The target is the S23 ribosomal protein from Bacteroidota.

Target sequence: MDAMEYKYSFEKLEVWNDARNLVKMIYLQTDNFPEKERFGLSSQMQRAAVSIVSNIAEGVSRSSVKEKIRFVELAYGSLMELYCQLYVSVDLDYLTPDTFTLIKAEIDKIANKANALKRSFIKQLNDSTIKQLNRYNALRN

Starting minibinder sequence: SKLAKVQSIRERVMSMQESVLSSREFYRALDLLDEVVEVLLGGESDEVVDAAIRKAEDFLEEWAKR

The predicted pose of the binder on its target:
Amino acid sequence: MDAMEYKYSFEKLEVWNDARNLVKMIYLQTDNFPEKERFGLSSQMQRAAVSIVSNIAEGVSRSSVKEKIRFVELAYGSLMELYCQLYVSVDLDYLTPDTFTLIKAEIDKIANKANALKRSFIKQLNDSTIKQLNRYNALRN
Amino acid sequence: SKLAKVQSIRERVMSMQESVLSSREFYRALDLLDEVVEVLLGGESDEVVDAAIRKAEDFLEEWAKR
Repeated sequence: MDAMEYKYSFEKLEVWNDARNLVKMIYLQTDNFPEKERFGLSSQMQRAAVSIVSNIAEGVSRSSVKEKIRFVELAYGSLMELYCQLYVSVDLDYLTPDTFTLIKAEIDKIANKANALKRSFIKQLNDSTIKQLNRYNALRN
Repeated sequence: SKLAKVQSIRERVMSMQESVLSSREFYRALDLLDEVVEVLLGGESDEVVDAAIRKAEDFLEEWAKR
């Protein structure tokens, strides 16, 4: 294998790649929605799905760990918005229950990984503060 | 001691994450923790450090009453 083109840090994240797959699934399904939804539910679901990918990438790219956490939370919010829209899609008979189940499985994986990512950033903040306080204590003694 | 109080504040702030549904309250707590750590490490007067500690403790006490 030749040297791959340099990858940004978010490209290595499973949650980001899972979210990319979710975007593809949403576009494929919303293409089958009635034309009246082109600028309605279809557009809203597509935007919510893309926001997940965008917010994860933006958060990981920030230098501030507090901002990293904020963007992961924004991505999680977009994931939940999309999840609600999937229920609406089934209620309107735009999406079969079987397809809903498949997409829900992807959403659950992303939700779990987003929560794990948030927890890792919070641990990073805590570890940094502990390190600062330990250094302060050591310098006084 | 002041260090012991700051460590207690840190632990309380980090535990808020597990119970907080809204990040706004958590971010406020993180800002207060950052302030206390900054004044402690910066060698500010005991009065300044104590004021920062009290401010963070008051917020956390009010939060705990929710």

All structures and binding effects described here are computed predictions, not measurements.

Is binding better after changing the binder's Arg10 to Phe and Leu40 to Phe? Arg10, in the first helix, hydrogen bonds to target Asn126 and rests against Thr129 and Ile130, while Leu40, in the second, meets target Tyr136. No, it is predicted to be far worse, so the starting design remains the baseline. The variant has no reliable bound position to inspect. Two rigid rings may fit poorly here, and Phe cannot supply arginine's hydrogen bond.

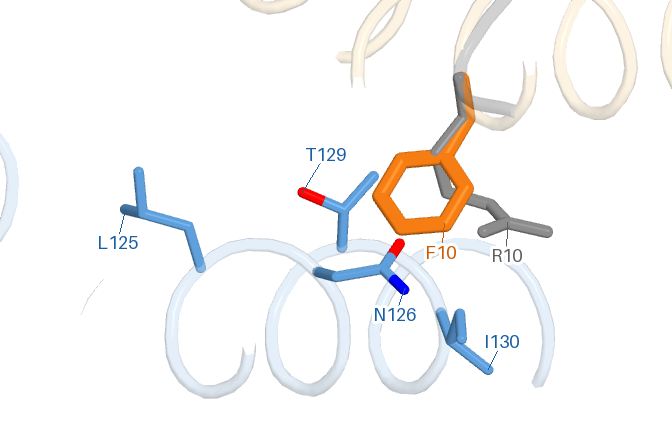
Arg10 to Phe, overlaid on the baseline pose, with the old side chain gray, the new one orange, and target Leu125, Asn126, Thr129 and Ile130 blue. Only one of the repeated predictions is pictured each time, with dashes for its possible hydrogen bonds; the description keeps to bonds found in a majority of the models.

How does a variant with Arg10 to Val, Tyr27 to Trp, Leu30 to Val and Leu40 to Ile stack up against the baseline? In the binder's second helix, Tyr27 hydrogen bonds to target Glu73 and the Arg70 backbone, and Leu30 lies against target Lys66 and Leu125. It falls behind in predicted binding. Trp27 reaches more target residues and Ile40 keeps target Tyr136, but Val10 loses the hydrogen bond, Val30 only grazes its partners, and binder Asp31 loses its salt bridge to target Lys66. The short valines may leave the interface underfilled.

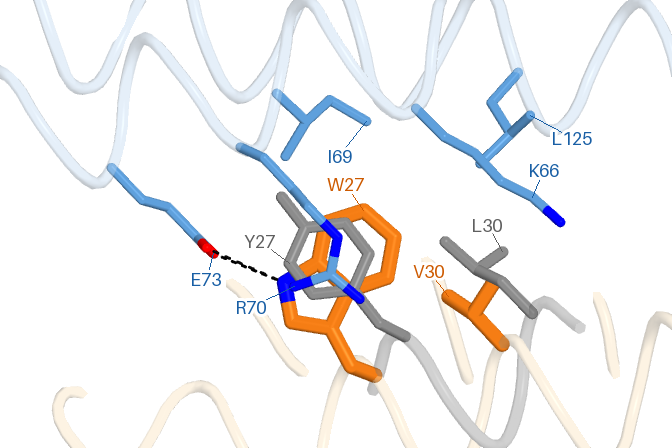
Tyr27 to Trp and Leu30 to Val, with target Lys66, Ile69, Arg70, Glu73 and Leu125.

What's the verdict on Lys5 to Ala, Arg10 to Thr, Met14 to Phe and Leu41 to Met? Binder Lys5 has no steady partner, Met14 touches target Leu125 and Asn126, and Leu41 touches target Gln132 and Tyr136. Neutral: predicted binding is about the same, and the baseline stays. Phe14 adds target Ile122 and Met41 keeps both neighbours, but Thr10 holds only target Thr129, and binder Gln7 and Val37 let go of target Leu133. Gains and losses may cancel.

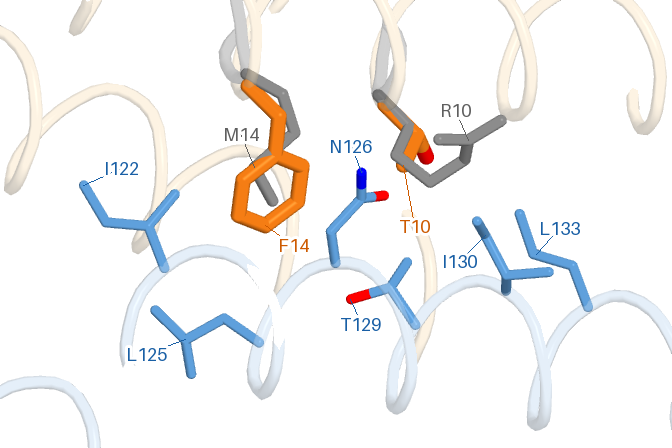
Met14 to Phe and Arg10 to Thr, with target Ile122, Leu125, Asn126 and Thr129.

Suppose the binder takes Gln7 to Phe, Arg10 to Lys, Tyr27 to Gln and Leu40 to Gln, at positions that touch target Leu133, Asn126, Glu73 and Tyr136 respectively. What happens to binding? Predicted binding drops sharply, and no convincing complex forms. Replacing both an aromatic ring and a leucine with polar glutamine plausibly removes useful packing, though the four mutations cannot be judged separately.

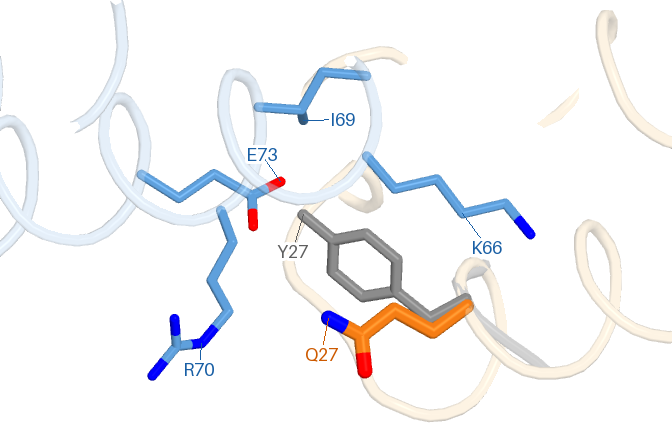
Tyr27 to Gln, overlaid on the baseline pose, with target Lys66, Ile69, Arg70 and Glu73.

What's the likely effect of Leu3 to Ser and Val37 to Trp? These binder residues approach target Leu133 from different helices, and Leu3 also touches target Asn137. A large loss in predicted binding, with the binder's placement left uncertain. Serine may take away hydrophobic cover on one side of that target leucine while tryptophan crowds the other.

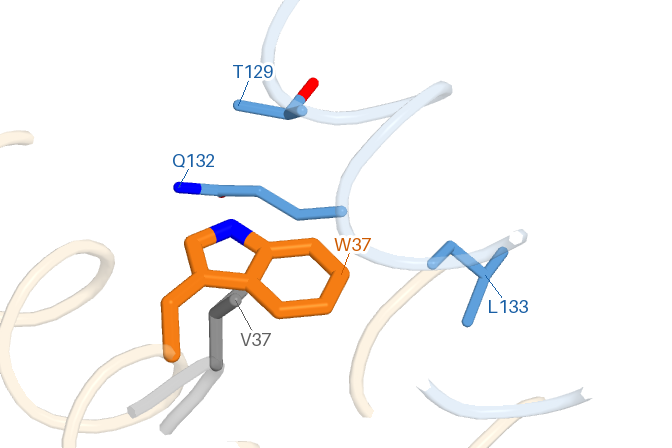
Val37 to Trp, with target Thr129, Gln132 and Leu133.

What would you expect from Ser23 to Arg and Leu40 to Met? Ser23, early in the binder's second helix, hydrogen bonds to target Glu73, and Leu40 leans on target Tyr136. Expect weaker binding. Arg23 forms a salt bridge with Glu73 and Met40 still reaches Tyr136, although binder Val37 slips off target Leu133. These contacts do not clearly explain the decline, but they show that a new salt bridge is no guarantee of a better design.

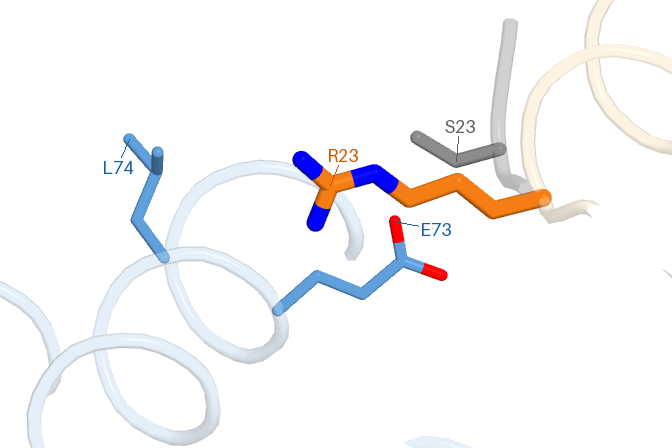
Ser23 to Arg, with target Glu73 and Leu74.

Does binding improve with Met14 to Asn, Gln17 to Gly, Ser23 to Tyr and Val37 to Ser? Gln17, in the binder's loop, touches target Ile122, while the other three meet target Leu125, Glu73 and Leu133 respectively. No, the prediction is much worse and offers no dependable interface. Asn, Gly and Ser all present less nonpolar surface to hydrophobic target residues, which is a plausible cause.

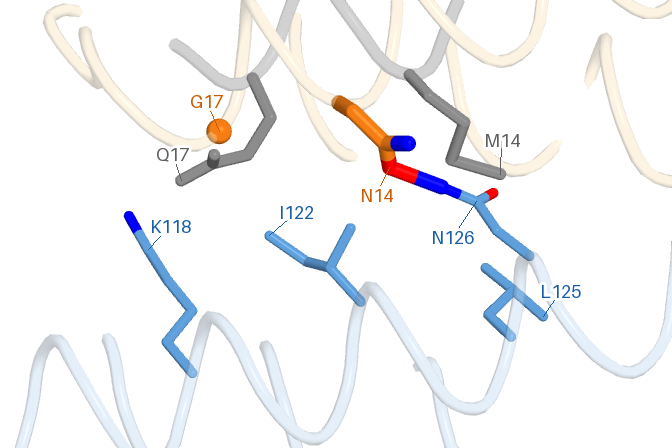
Met14 to Asn and Gln17 to Gly, with target Lys118, Ile122, Leu125 and Asn126.

How does Asp34 to Arg with Leu40 to Thr compare with the baseline? Asp34, in the binder's second helix, forms a salt bridge with target Lys66, and Leu40 covers target Tyr136. Far behind in predicted binding, with no settled pose. Arginine puts a positive charge where an acid paired with the lysine, so repulsion is a reasonable suspect. The smaller, more polar threonine may add to the loss.

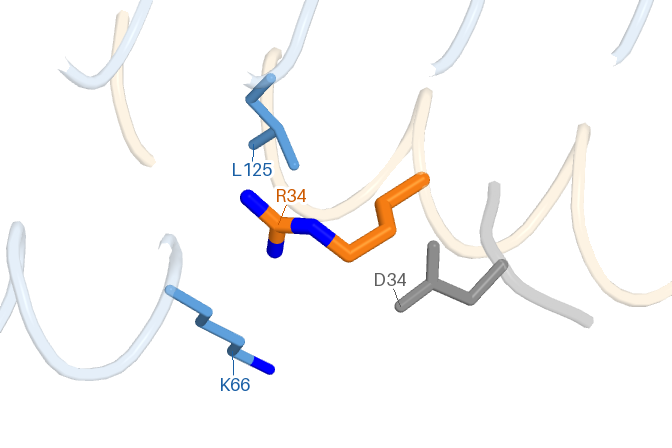
Asp34 to Arg, with target Lys66 and Leu125.

What's the verdict on Gln7 to Met, Val37 to Met, Leu40 to Glu and Leu41 to Phe? The first two binder positions touch target Leu133, and the two leucines share target Tyr136. Strongly unfavourable, with much weaker predicted binding and no trustworthy docking. A new charge and bulkier side chains may disrupt the largely nonpolar fit at this end of the interface.

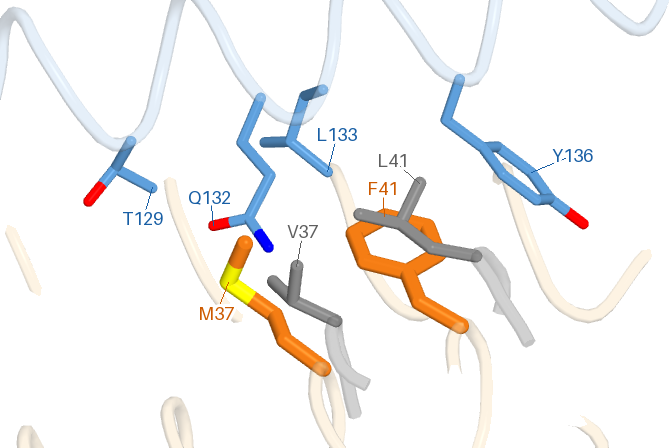
Val37 to Met and Leu41 to Phe, with target Thr129, Gln132, Leu133 and Tyr136.

What happens to binding with Arg10 to Leu and Leu41 to His? Binder Arg10 supplies the hydrogen bond to target Asn126, and Leu41 sits against target Gln132 and Tyr136. Computed binding falls steeply, and the new contacts cannot be read with confidence. Leucine's side chain cannot hydrogen bond, and histidine is more polar than the residue it replaces, so either could contribute.

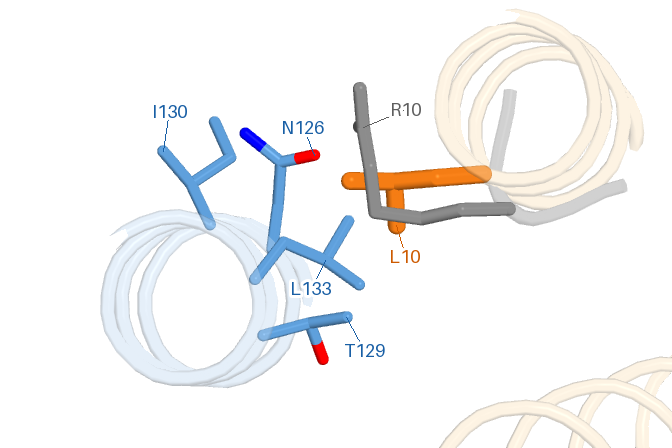
Arg10 to Leu, with target Asn126, Thr129, Ile130 and Leu133.

What is likely to follow from Val6 to Met and Phe26 to Met? Val6, in the binder's first helix, touches target Leu133, and Phe26, in the second, touches target Ile122. A large predicted loss, without a well-defined complex. Both positions stay hydrophobic, which suggests that shape matters: flexible methionine may not stand in for a compact branch or a flat ring.

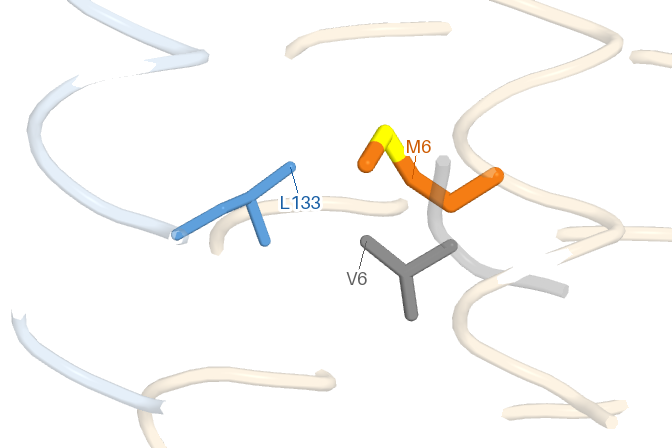
Val6 to Met, with target Leu133.

What would you expect from Asp34 to Asn and Leu40 to Ile, where the binder meets target Lys66 and Tyr136 respectively? Expect much weaker binding. Although neither side chain changes much in size, the binder can no longer be placed reliably. Ile40 kept its contact in an earlier variant, so suspicion leans toward neutral Asn34, which cannot form the salt bridge.

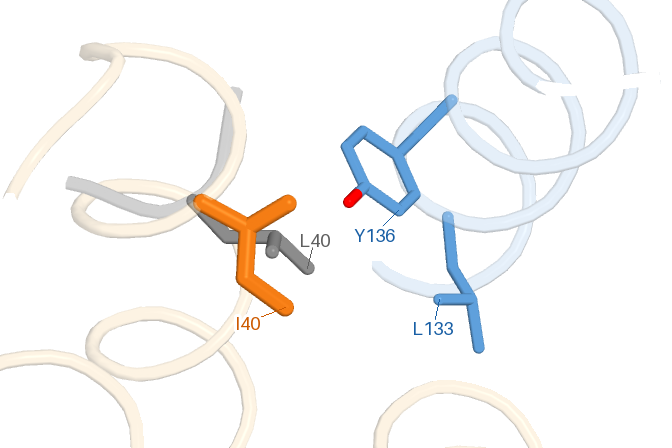
Leu40 to Ile, with target Leu133 and Tyr136.

Is binding better after Met14 to Arg and Leu30 to Tyr? Both binder residues touch target Leu125, with Met14 also on target Asn126 and Leu30 on target Lys66. No, it is predicted to be worse. Tyr30 keeps both partners, but Arg14 retains only Asn126, and binder Val37 loses target Leu133. A charged side chain at position 14 may be a poor match for the nonpolar surface opposite.

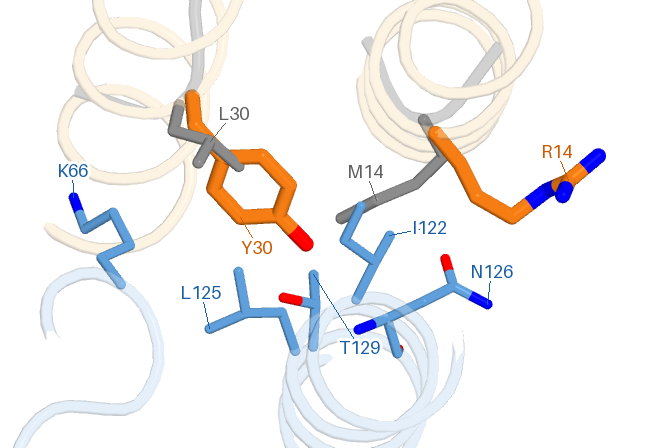
Leu30 to Tyr and Met14 to Arg, with target Lys66, Ile122, Leu125 and Asn126.

Where does Gln7 to Phe with Leu30 to Gln stand against the baseline? Binder Gln7 rests on target Leu133, and Leu30 spans target Lys66 and Leu125. Far behind in modelled binding, with no credible bound arrangement. Glutamine may be too polar for position 30, but Phe7 also appeared in another badly weakened variant, so the cause remains open.

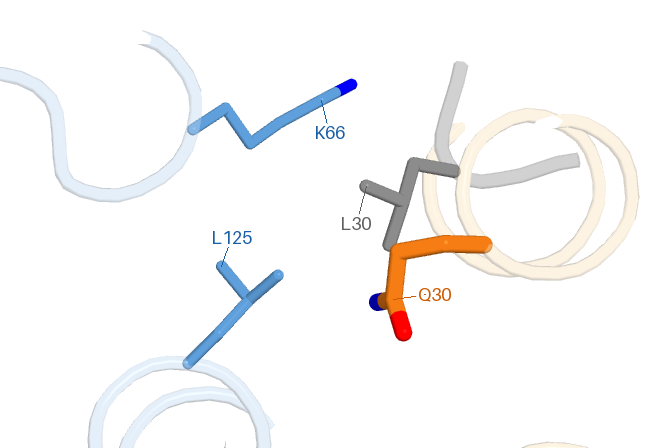
Leu30 to Gln, with target Lys66 and Leu125.

What's the verdict on Tyr27 to Trp with Leu41 to Met? Binder Tyr27 engages target Arg70 and Glu73, and Leu41 touches target Gln132 and Tyr136. Favourable: predicted binding improves, and both mutations enter the new baseline. Trp27 gives up the hydrogen bond to the Arg70 backbone but keeps one to Glu73, and it spreads across target Lys66, Ile69, Arg70 and Glu73. Met41 keeps leucine's partners, and binder Val37 gains target Gln132.

The larger ring probably suits this site because it can cover the carbon stems of charged residues while still donating a hydrogen bond. Neither mutation is tested alone, however, and each appeared earlier without a gain, perhaps masked by its companions.

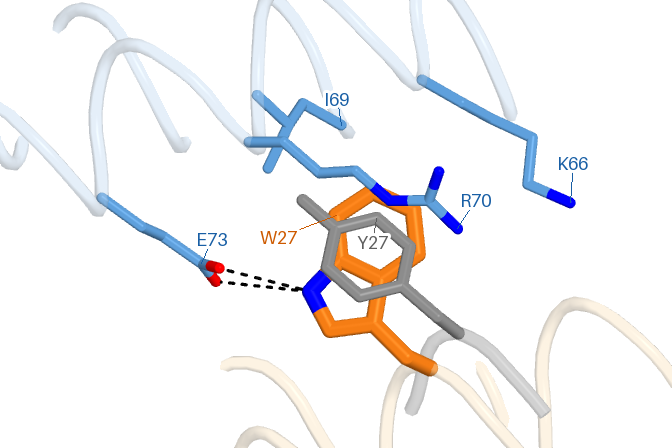
Tyr27 to Trp, with target Lys66, Ile69, Arg70 and Glu73.

Suppose this baseline takes Met14 to Phe, Glu18 to Asp, Asp34 to Glu and Val37 to Ile. What happens to binding? Met14 touches target Leu125 and Asn126, Glu18 in the binder's loop has no steady partner, Asp34 pairs with target Lys66, and Val37 touches target Gln132. Predicted binding increases, and all four mutations are kept.

Phe14 adds target Ile122 to its contacts, Glu34 lies along Lys66 while preserving the salt bridge, and Ile37 sits against target Leu133 instead of Gln132. Asp18 still makes no steady contact. Slightly larger side chains of similar chemistry may fill the interface better, though no single mutation can take the credit.

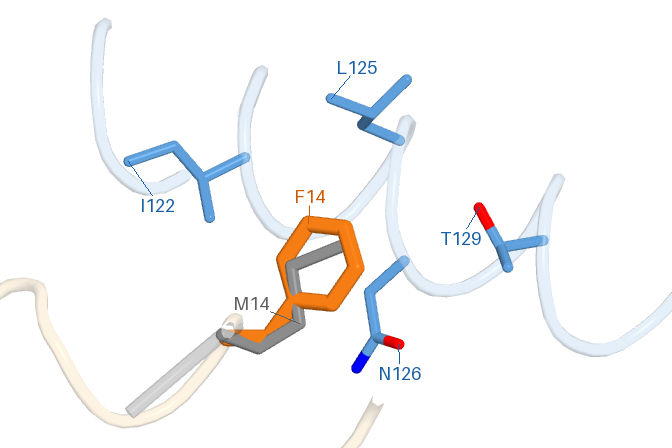
Met14 to Phe, with target Ile122, Leu125, Asn126 and Thr129.

That last variant is the best overall, with a confidently modelled interface and far better predicted binding than the start. It carries Phe14, Asp18, Trp27, Glu34, Ile37 and Met41.

Final binder sequence: SKLAKVQSIRERVFSMQDSVLSSREFWRALDLLEEVIEVLMGGESDEVVDAAIRKAEDFLEEWAKR

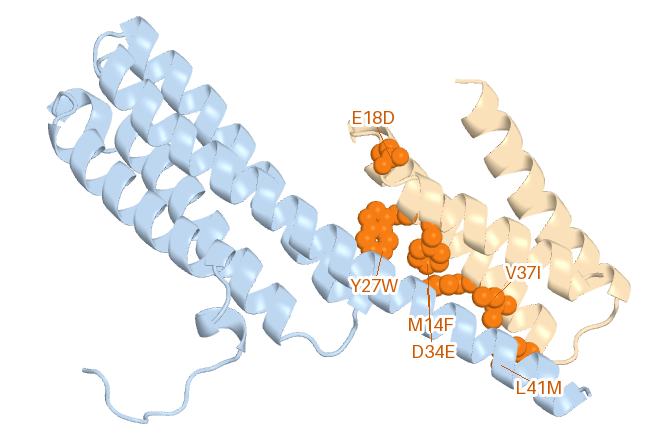
The whole final complex, with the target pale blue, the binder pale orange, and side chains that differ from the start as orange spheres.

For this target, the predictions favour close hydrophobic packing along the target helix that runs from Ile122 to Asn137. Binder Phe14 and Leu30 cover the patch around target Ile122 and Leu125. Binder Leu3, Val6, Gln7 and Ile37 surround target Leu133, and binder Leu40 and Met41 meet target Tyr136. Leucine is the safest choice at position 40, since every variant replacing it fares worse, although always alongside other mutations.

They also favour a broad, hydrogen-bonding aromatic at binder position 27 and a small polar residue at 23, both facing target Glu73, with acids at binder positions 31 and 34 for target Lys66. Binder Arg10 is worth keeping for its hydrogen bond to target Asn126. The changes to avoid, judging from these combined mutations, are neutralising or reversing the charge at 34, putting polar or much smaller residues into the hydrophobic positions, and crowding target Leu133 with large rings.